User: The target is a DUF1488 domain-containing protein from Rhodopseudomonas: MTFTSGKFRGYDGDRSVVLFSMMDDYTEVPCAISSDAMDFLDGAKRTPAAQREQQFMRLRASIEQRAEHKFVHAELEGNPAGVILRSIDFR

The starting nanobody, numbered sequentially along its chain, is: QVQLVESGGGVVQAGGSLRLSCAASGSDFRLGIMAWYRQAPGNVRRLVAAISADGSNKNYEDSVRGRFTISRDNAENTVSLQMNSLKPEDTAIYYCNVYSKRDGSSRYSASWGQGTQVTVSS

Expert: All structures and outcomes discussed here are computed predictions, and none has been measured in an experiment.

User: What happens with a swap of the binder's isoleucine 51 to valine, in CDR2?

Expert: Predicted affinity increases, and this variant becomes the current lead. Both side chains only graze the target's Ala74, but the binder's Ile33 gains a contact with the target's Phe71. The smaller valine may help indirectly, by letting nearby residues settle against the target.

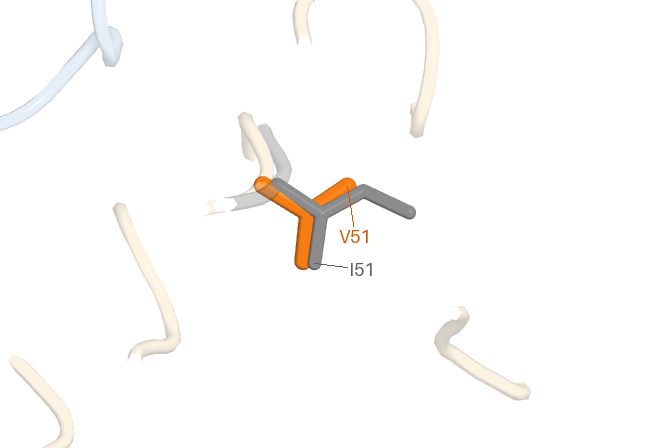
Isoleucine 51 to valine, with the old side chain gray and the new one orange; target residues, blue in these close-ups, are too distant to appear here. In every panel, a dashed line is a polar contact in that particular model; a bond that most other predictions lack is treated as absent in the text.

User: What about serine 109 to threonine, in CDR3?

Expert: The prediction is essentially unchanged, so Ser109 stays. Serine brushes the target's Met1 and Thr2, while threonine, with its extra methyl group, rests more fully against Met1. That contact at the tip of the target's chain seems to add little.

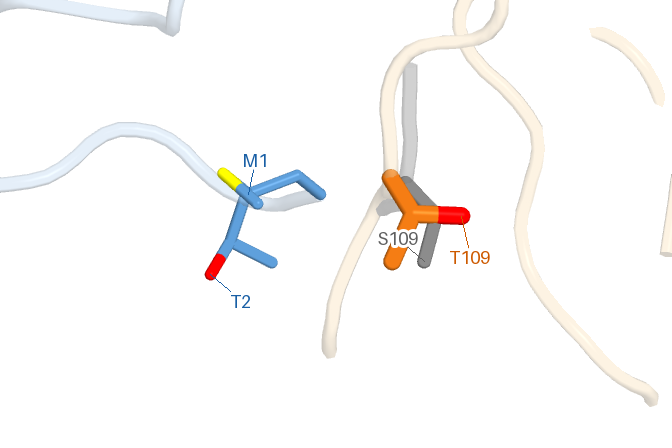
Serine 109 to threonine, beside the target's Met1 and Thr2.

User: And valine 51 to asparagine?

Expert: This variant comes out far behind in the prediction, and Val51 is kept. Valine hardly reaches the target's Ala74, yet with asparagine the binder cannot be placed reliably. Position 51 usually points into a nanobody's core, so a polar amide may unsettle the support for CDR2.

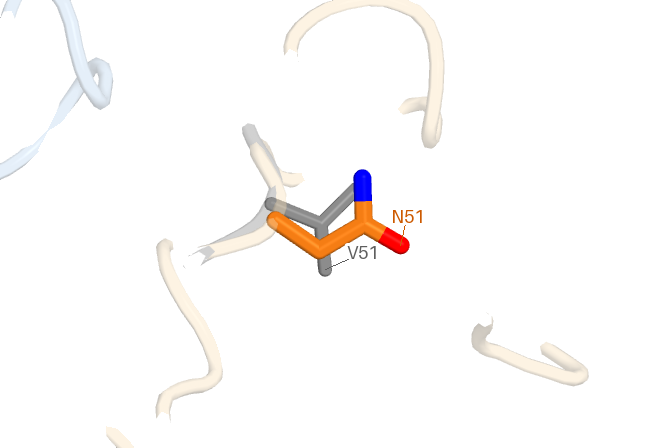
Valine 51 to asparagine, with no target residue near enough to show.

User: Suppose we combine isoleucine 33 to phenylalanine, in CDR1, with serine 109 to threonine?

Expert: The pair is predicted to bind much more weakly, and neither swap is kept. In the current lead, Ile33 nestles against the target's Phe71, Val72 and Ala74, and its backbone hydrogen-bonds to that of Val72. The variant has no dependable binding arrangement. Since Thr109 alone makes little difference, suspicion falls on the bulky ring, though this variant does not isolate it.

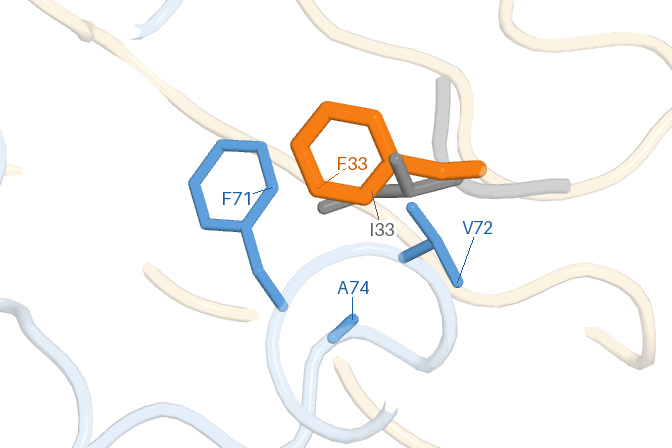
Isoleucine 33 to phenylalanine, with the target's Phe71, Val72 and Ala74.

User: How does serine 52 to aspartate fare, in CDR2?

Expert: Predicted affinity decreases sharply, so Ser52 remains. Serine sits just within reach of the target's His73 and Ala74, whereas aspartate leaves the binder's position uncertain. A larger, charged group may be hard to fit where the target's helix ends, since its last backbone carbonyls carry partial negative charge.

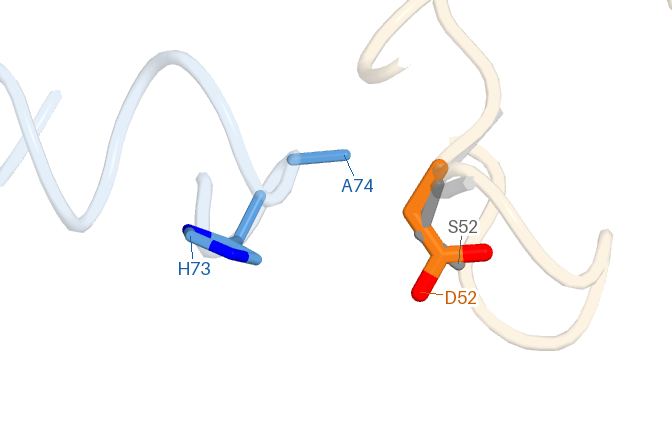
Serine 52 to aspartate, near the target's His73 and Ala74.

User: What does glycine 32 to glutamate do, in CDR1?

Expert: It is expected to be a much stronger binder and takes over as the current lead. Glycine has no side chain and only skims the target's Val72. Glutamate lies against that valine, and the binder's Tyr108 gains a contact with the target's Glu68. No salt bridge appears, so the benefit may come from glutamate's nonpolar stem, or from a less flexible loop once glycine is gone.

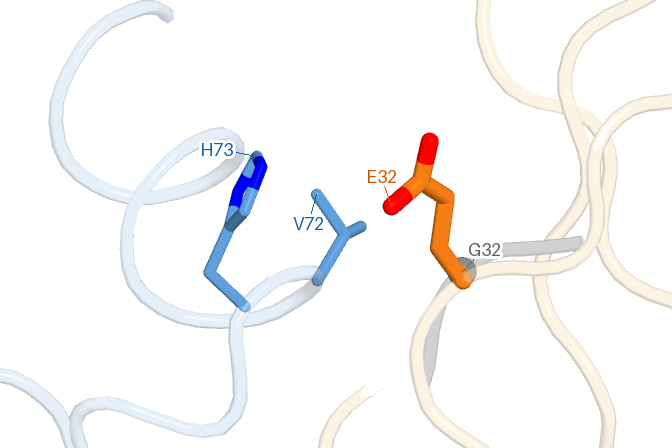
Glycine 32 to glutamate, alongside the target's Val72 and His73.

User: What if we pair glutamate 32 to threonine with tyrosine 99 to valine, in CDR3?

Expert: That comes out behind in the prediction, so the current lead stands. Thr32 only brushes the target's Val72. Tyr99 lies against the target's Phe3, Phe71 and Val72 and hydrogen-bonds to Asp24, while Val99 retains just a faint touch on Val72.

Contacts appear elsewhere, including a hydrogen bond from the binder's Trp112 to the target's Asp24, but do not compensate. Shorter side chains probably leave the hydrophobic patch poorly covered, although the two swaps cannot be judged separately.

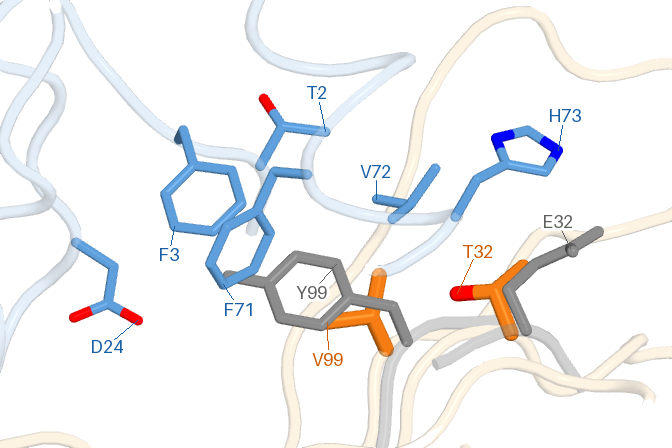
Glutamate 32 to threonine and tyrosine 99 to valine, with target residues including Phe3, Asp24, Phe71 and Val72.

User: How about arginine 107 to threonine, also in CDR3?

Expert: Predicted affinity holds about level, and Arg107 stays. Neither the current lead's arginine nor the threonine makes lasting contact with the target, so the positive charge here appears dispensable.

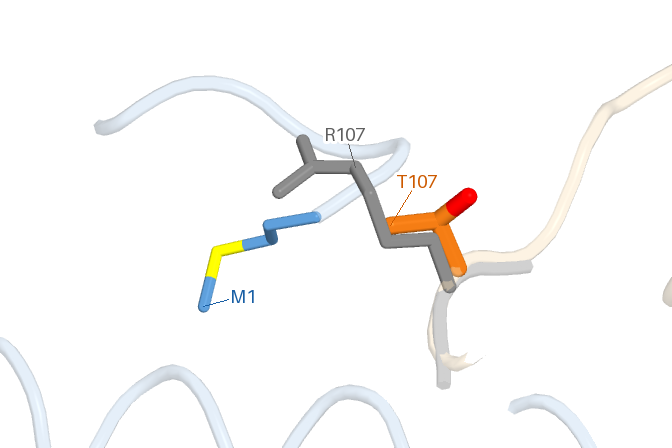
Arginine 107 to threonine, near the target's Met1.

User: And next door, tyrosine 108 to arginine?

Expert: The variant is expected to be a weaker binder, so Tyr108 is retained. Tyrosine lies across the target's Glu68 and Val72, while arginine keeps only the Val72 contact. A positive charge might seem a natural partner for Glu68, but no salt bridge forms. The flat ring may simply fit this face of the helix better.

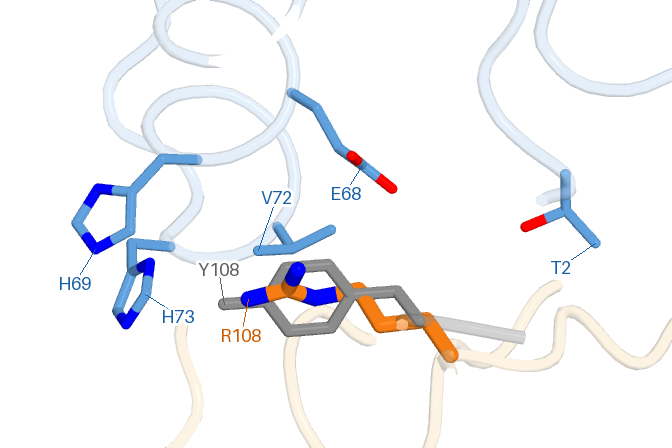
Tyrosine 108 to arginine, with target residues including Glu68, His69 and Val72.

User: What comes of asparagine 59 to phenylalanine, in CDR2?

Expert: It roughly ties with the current lead in the prediction and is not adopted. Asparagine touches the target's Leu76 and hydrogen-bonds to its backbone. Phenylalanine cannot make that bond, but spreads over Leu76, Glu77 and Ala81. Meanwhile, the binder's Ser52 gains contact with the target's His73, and Glu32 loses its contact with the target's Val72. The gains and losses plausibly cancel.

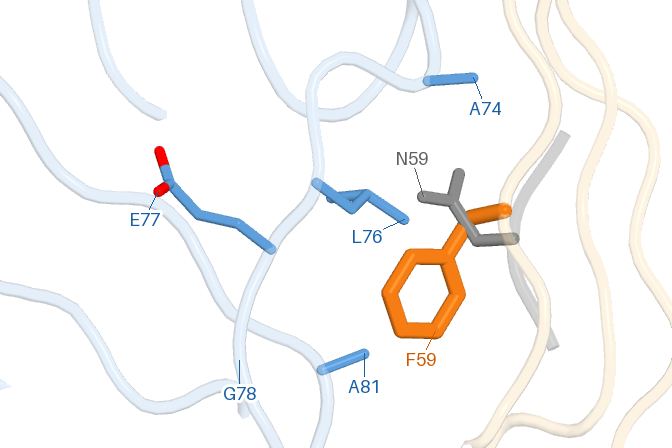
Asparagine 59 to phenylalanine, with target residues including Leu76, Glu77 and Ala81.

User: What about tyrosine 99 to histidine together with lysine 101 to arginine, both in CDR3?

Expert: This variant is predicted to bind more tightly, making it the current lead. Histidine keeps tyrosine's contacts with the target's Phe3, Phe71 and Val72 but gives up the hydrogen bond to Asp24. Neither lysine nor arginine at 101 engages the target consistently, and the binder's Ala110 now meets the target's Thr2. A compact ring seems sufficient to cover the patch, but the gain cannot be assigned to either swap alone.

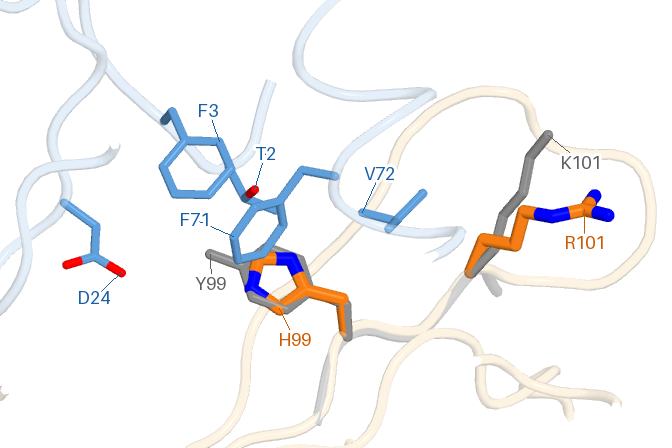
Tyrosine 99 to histidine and lysine 101 to arginine, with target residues including Phe3, Asp24, Phe71 and Val72.

User: What happens with serine 109 to proline?

Expert: Predicted affinity decreases steeply, and Ser109 is kept. Both residues only graze the target's Thr2, but the binder's Glu32, Arg45 and Ala110 lose their contacts with the target's Val72, Tyr26 and Thr2, respectively. New hydrogen bonds from His99 to the target's Asp24 and from Trp112 to its Asp25 do not make up for this. Proline's constrained backbone may bend CDR3 and alter how the binder sits.

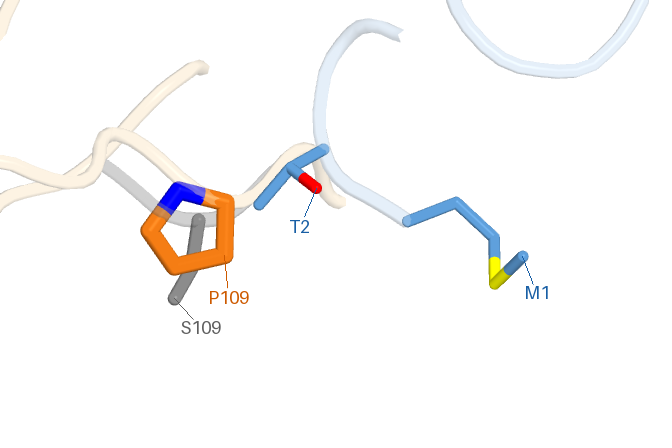
Serine 109 to proline, beside the target's Met1 and Thr2.

User: And phenylalanine 29 to alanine, in CDR1?

Expert: The prediction hardly moves, and Phe29 stays. Neither residue has a persistent contact with the target, which probably explains why losing a whole ring matters so little.

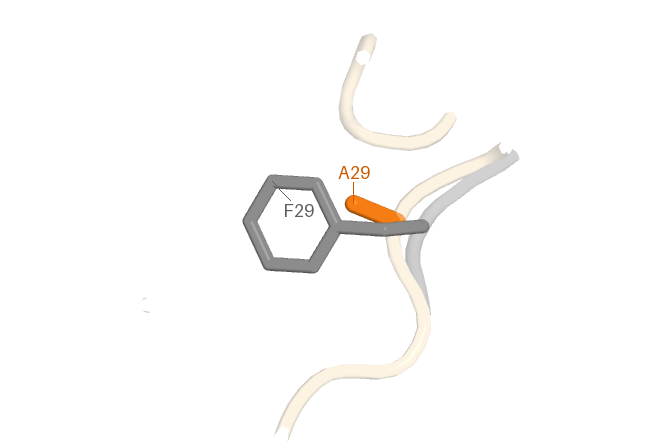
Phenylalanine 29 to alanine, with no target residue close enough to draw.

User: How does isoleucine 33 to proline turn out?

Expert: It is predicted to bind far more weakly, so Ile33 remains. Isoleucine fits against the target's Phe71, Val72 and Ala74, while the proline variant finds no convincing placement. Proline has a different shape and lacks a backbone NH, so it may spoil both that fit and the backbone hydrogen bond with Val72.

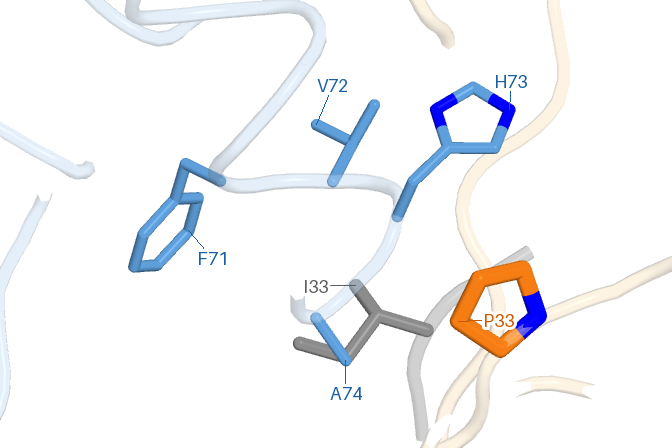
Isoleucine 33 to proline, with the target's Phe71, Val72, His73 and Ala74.

User: What about serine 109 to tyrosine?

Expert: Predicted affinity is much the same, and the current lead is unchanged. Tyrosine, like serine, only skims the target's Thr2. The binder's Asn97, His99 and Trp112 gain hydrogen bonds to the target's Asp24, while Trp112 loses contact with its Tyr26. Position 109 seems to tolerate bulk as long as the backbone stays free, and extra bonds to Asp24 bring no clear net benefit.

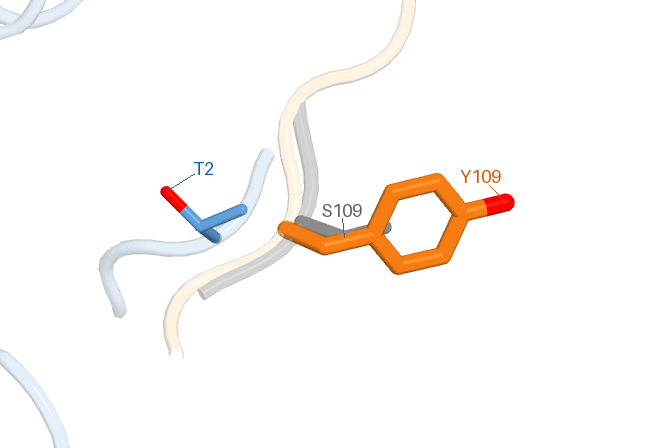
Serine 109 to tyrosine, near the target's Thr2.

User: And isoleucine 33 to phenylalanine by itself?

Expert: The variant comes out well behind in the prediction, by a large margin, and is dropped. Phenylalanine still reaches the target's Phe71, Val72 and Ala74, but the backbone hydrogen bond with Val72 disappears, as does Glu32's contact with that target residue. The ring probably holds CDR1 too far from the helix. This swap alone could therefore account for the earlier result when it is paired with Thr109.

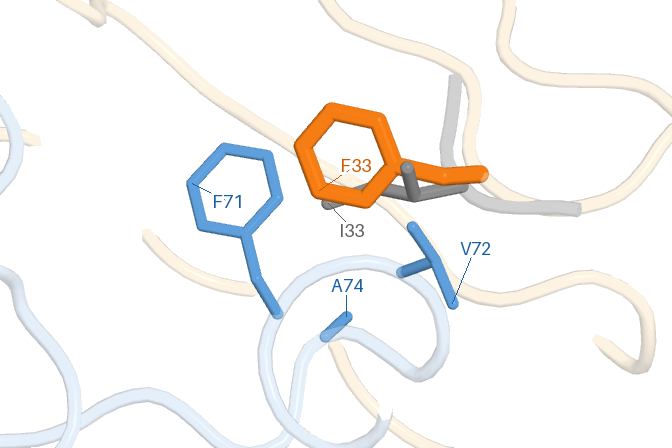
Isoleucine 33 to phenylalanine as a single swap, with the target's Phe71, Val72 and Ala74.

User: What does tyrosine 108 to lysine do?

Expert: It comes out about even in the prediction, so Tyr108 stays. Lysine gives up tyrosine's contacts with the target's Glu68 and Val72 and just brushes Thr2, and the whole binder shifts. Its Tyr37 now touches and hydrogen-bonds to the target's Asp24, and its Arg45 moves from Tyr26 to Thr27. Glu32's contact and Ile33's backbone bond with the target's Val72 are both lost. The new arrangement may offset those losses, though the contacts do not explain why lysine fares better than arginine.

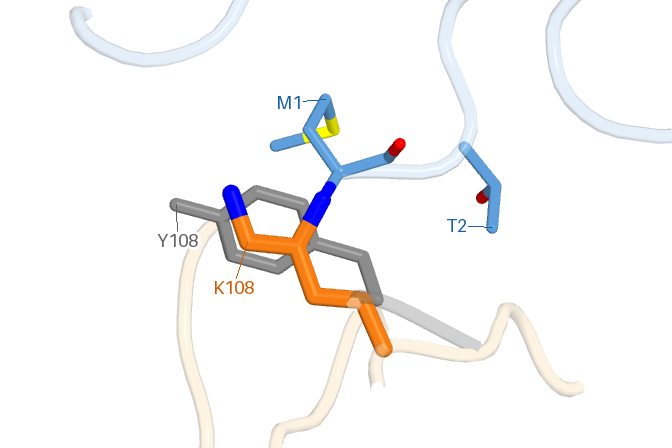
Tyrosine 108 to lysine, with the old binder laid onto the new pose, near the target's Met1 and Thr2.

User: Which design is best overall?

Expert: It is the current lead, which carries isoleucine 51 to valine, glycine 32 to glutamate, tyrosine 99 to histidine and lysine 101 to arginine. It is predicted to bind far more tightly than the starting nanobody, with a confidently modelled interface. Its sequence is: QVQLVESGGGVVQAGGSLRLSCAASGSDFRLEIMAWYRQAPGNVRRLVAAVSADGSNKNYEDSVRGRFTISRDNAENTVSLQMNSLKPEDTAIYYCNVHSRRDGSSRYSASWGQGTQVTVSS

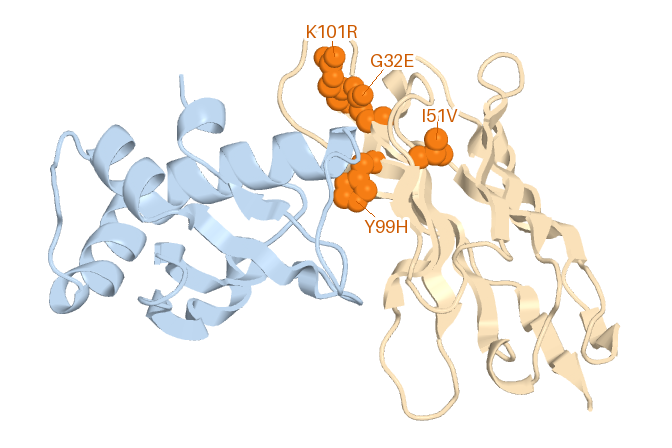
The whole final complex, with the target pale blue, the binder pale orange and side chains that differ from the start as orange spheres.

User: So what does this target want from a binder?

Expert: The predictions favor close coverage of the target's helix end around Phe71 and Val72, together with nearby Phe3 and Ala74. On the binder, that means isoleucine at 33 with its backbone bond to Val72, glutamate rather than glycine at 32, and a ring at 99, with histidine favored in the company of Arg101. Tyrosine suits 108, although lysine matches it in a shifted pose. Behind these contacts, a small hydrophobic residue suits 51, and serine suits 52.

Around this center, the binder's Asn57 and Asn59 hydrogen-bond to the target's backbone at His73 and Leu76, and Asp62 bonds to its Asn79. Framework residues Tyr37, Arg45 and Trp112 cover the target's Tyr26 and Thr27. Of these positions, only 59 is varied, and it also accepts phenylalanine.

The predictions argue against phenylalanine or proline at 33, asparagine at 51, aspartate at 52, arginine at 108, proline at 109, and shortening 32 and 99 together. The swaps at 29 and 107 change little, and added hydrogen bonds to the target's Asp24 show no clear advantage over a snug fit around its Val72.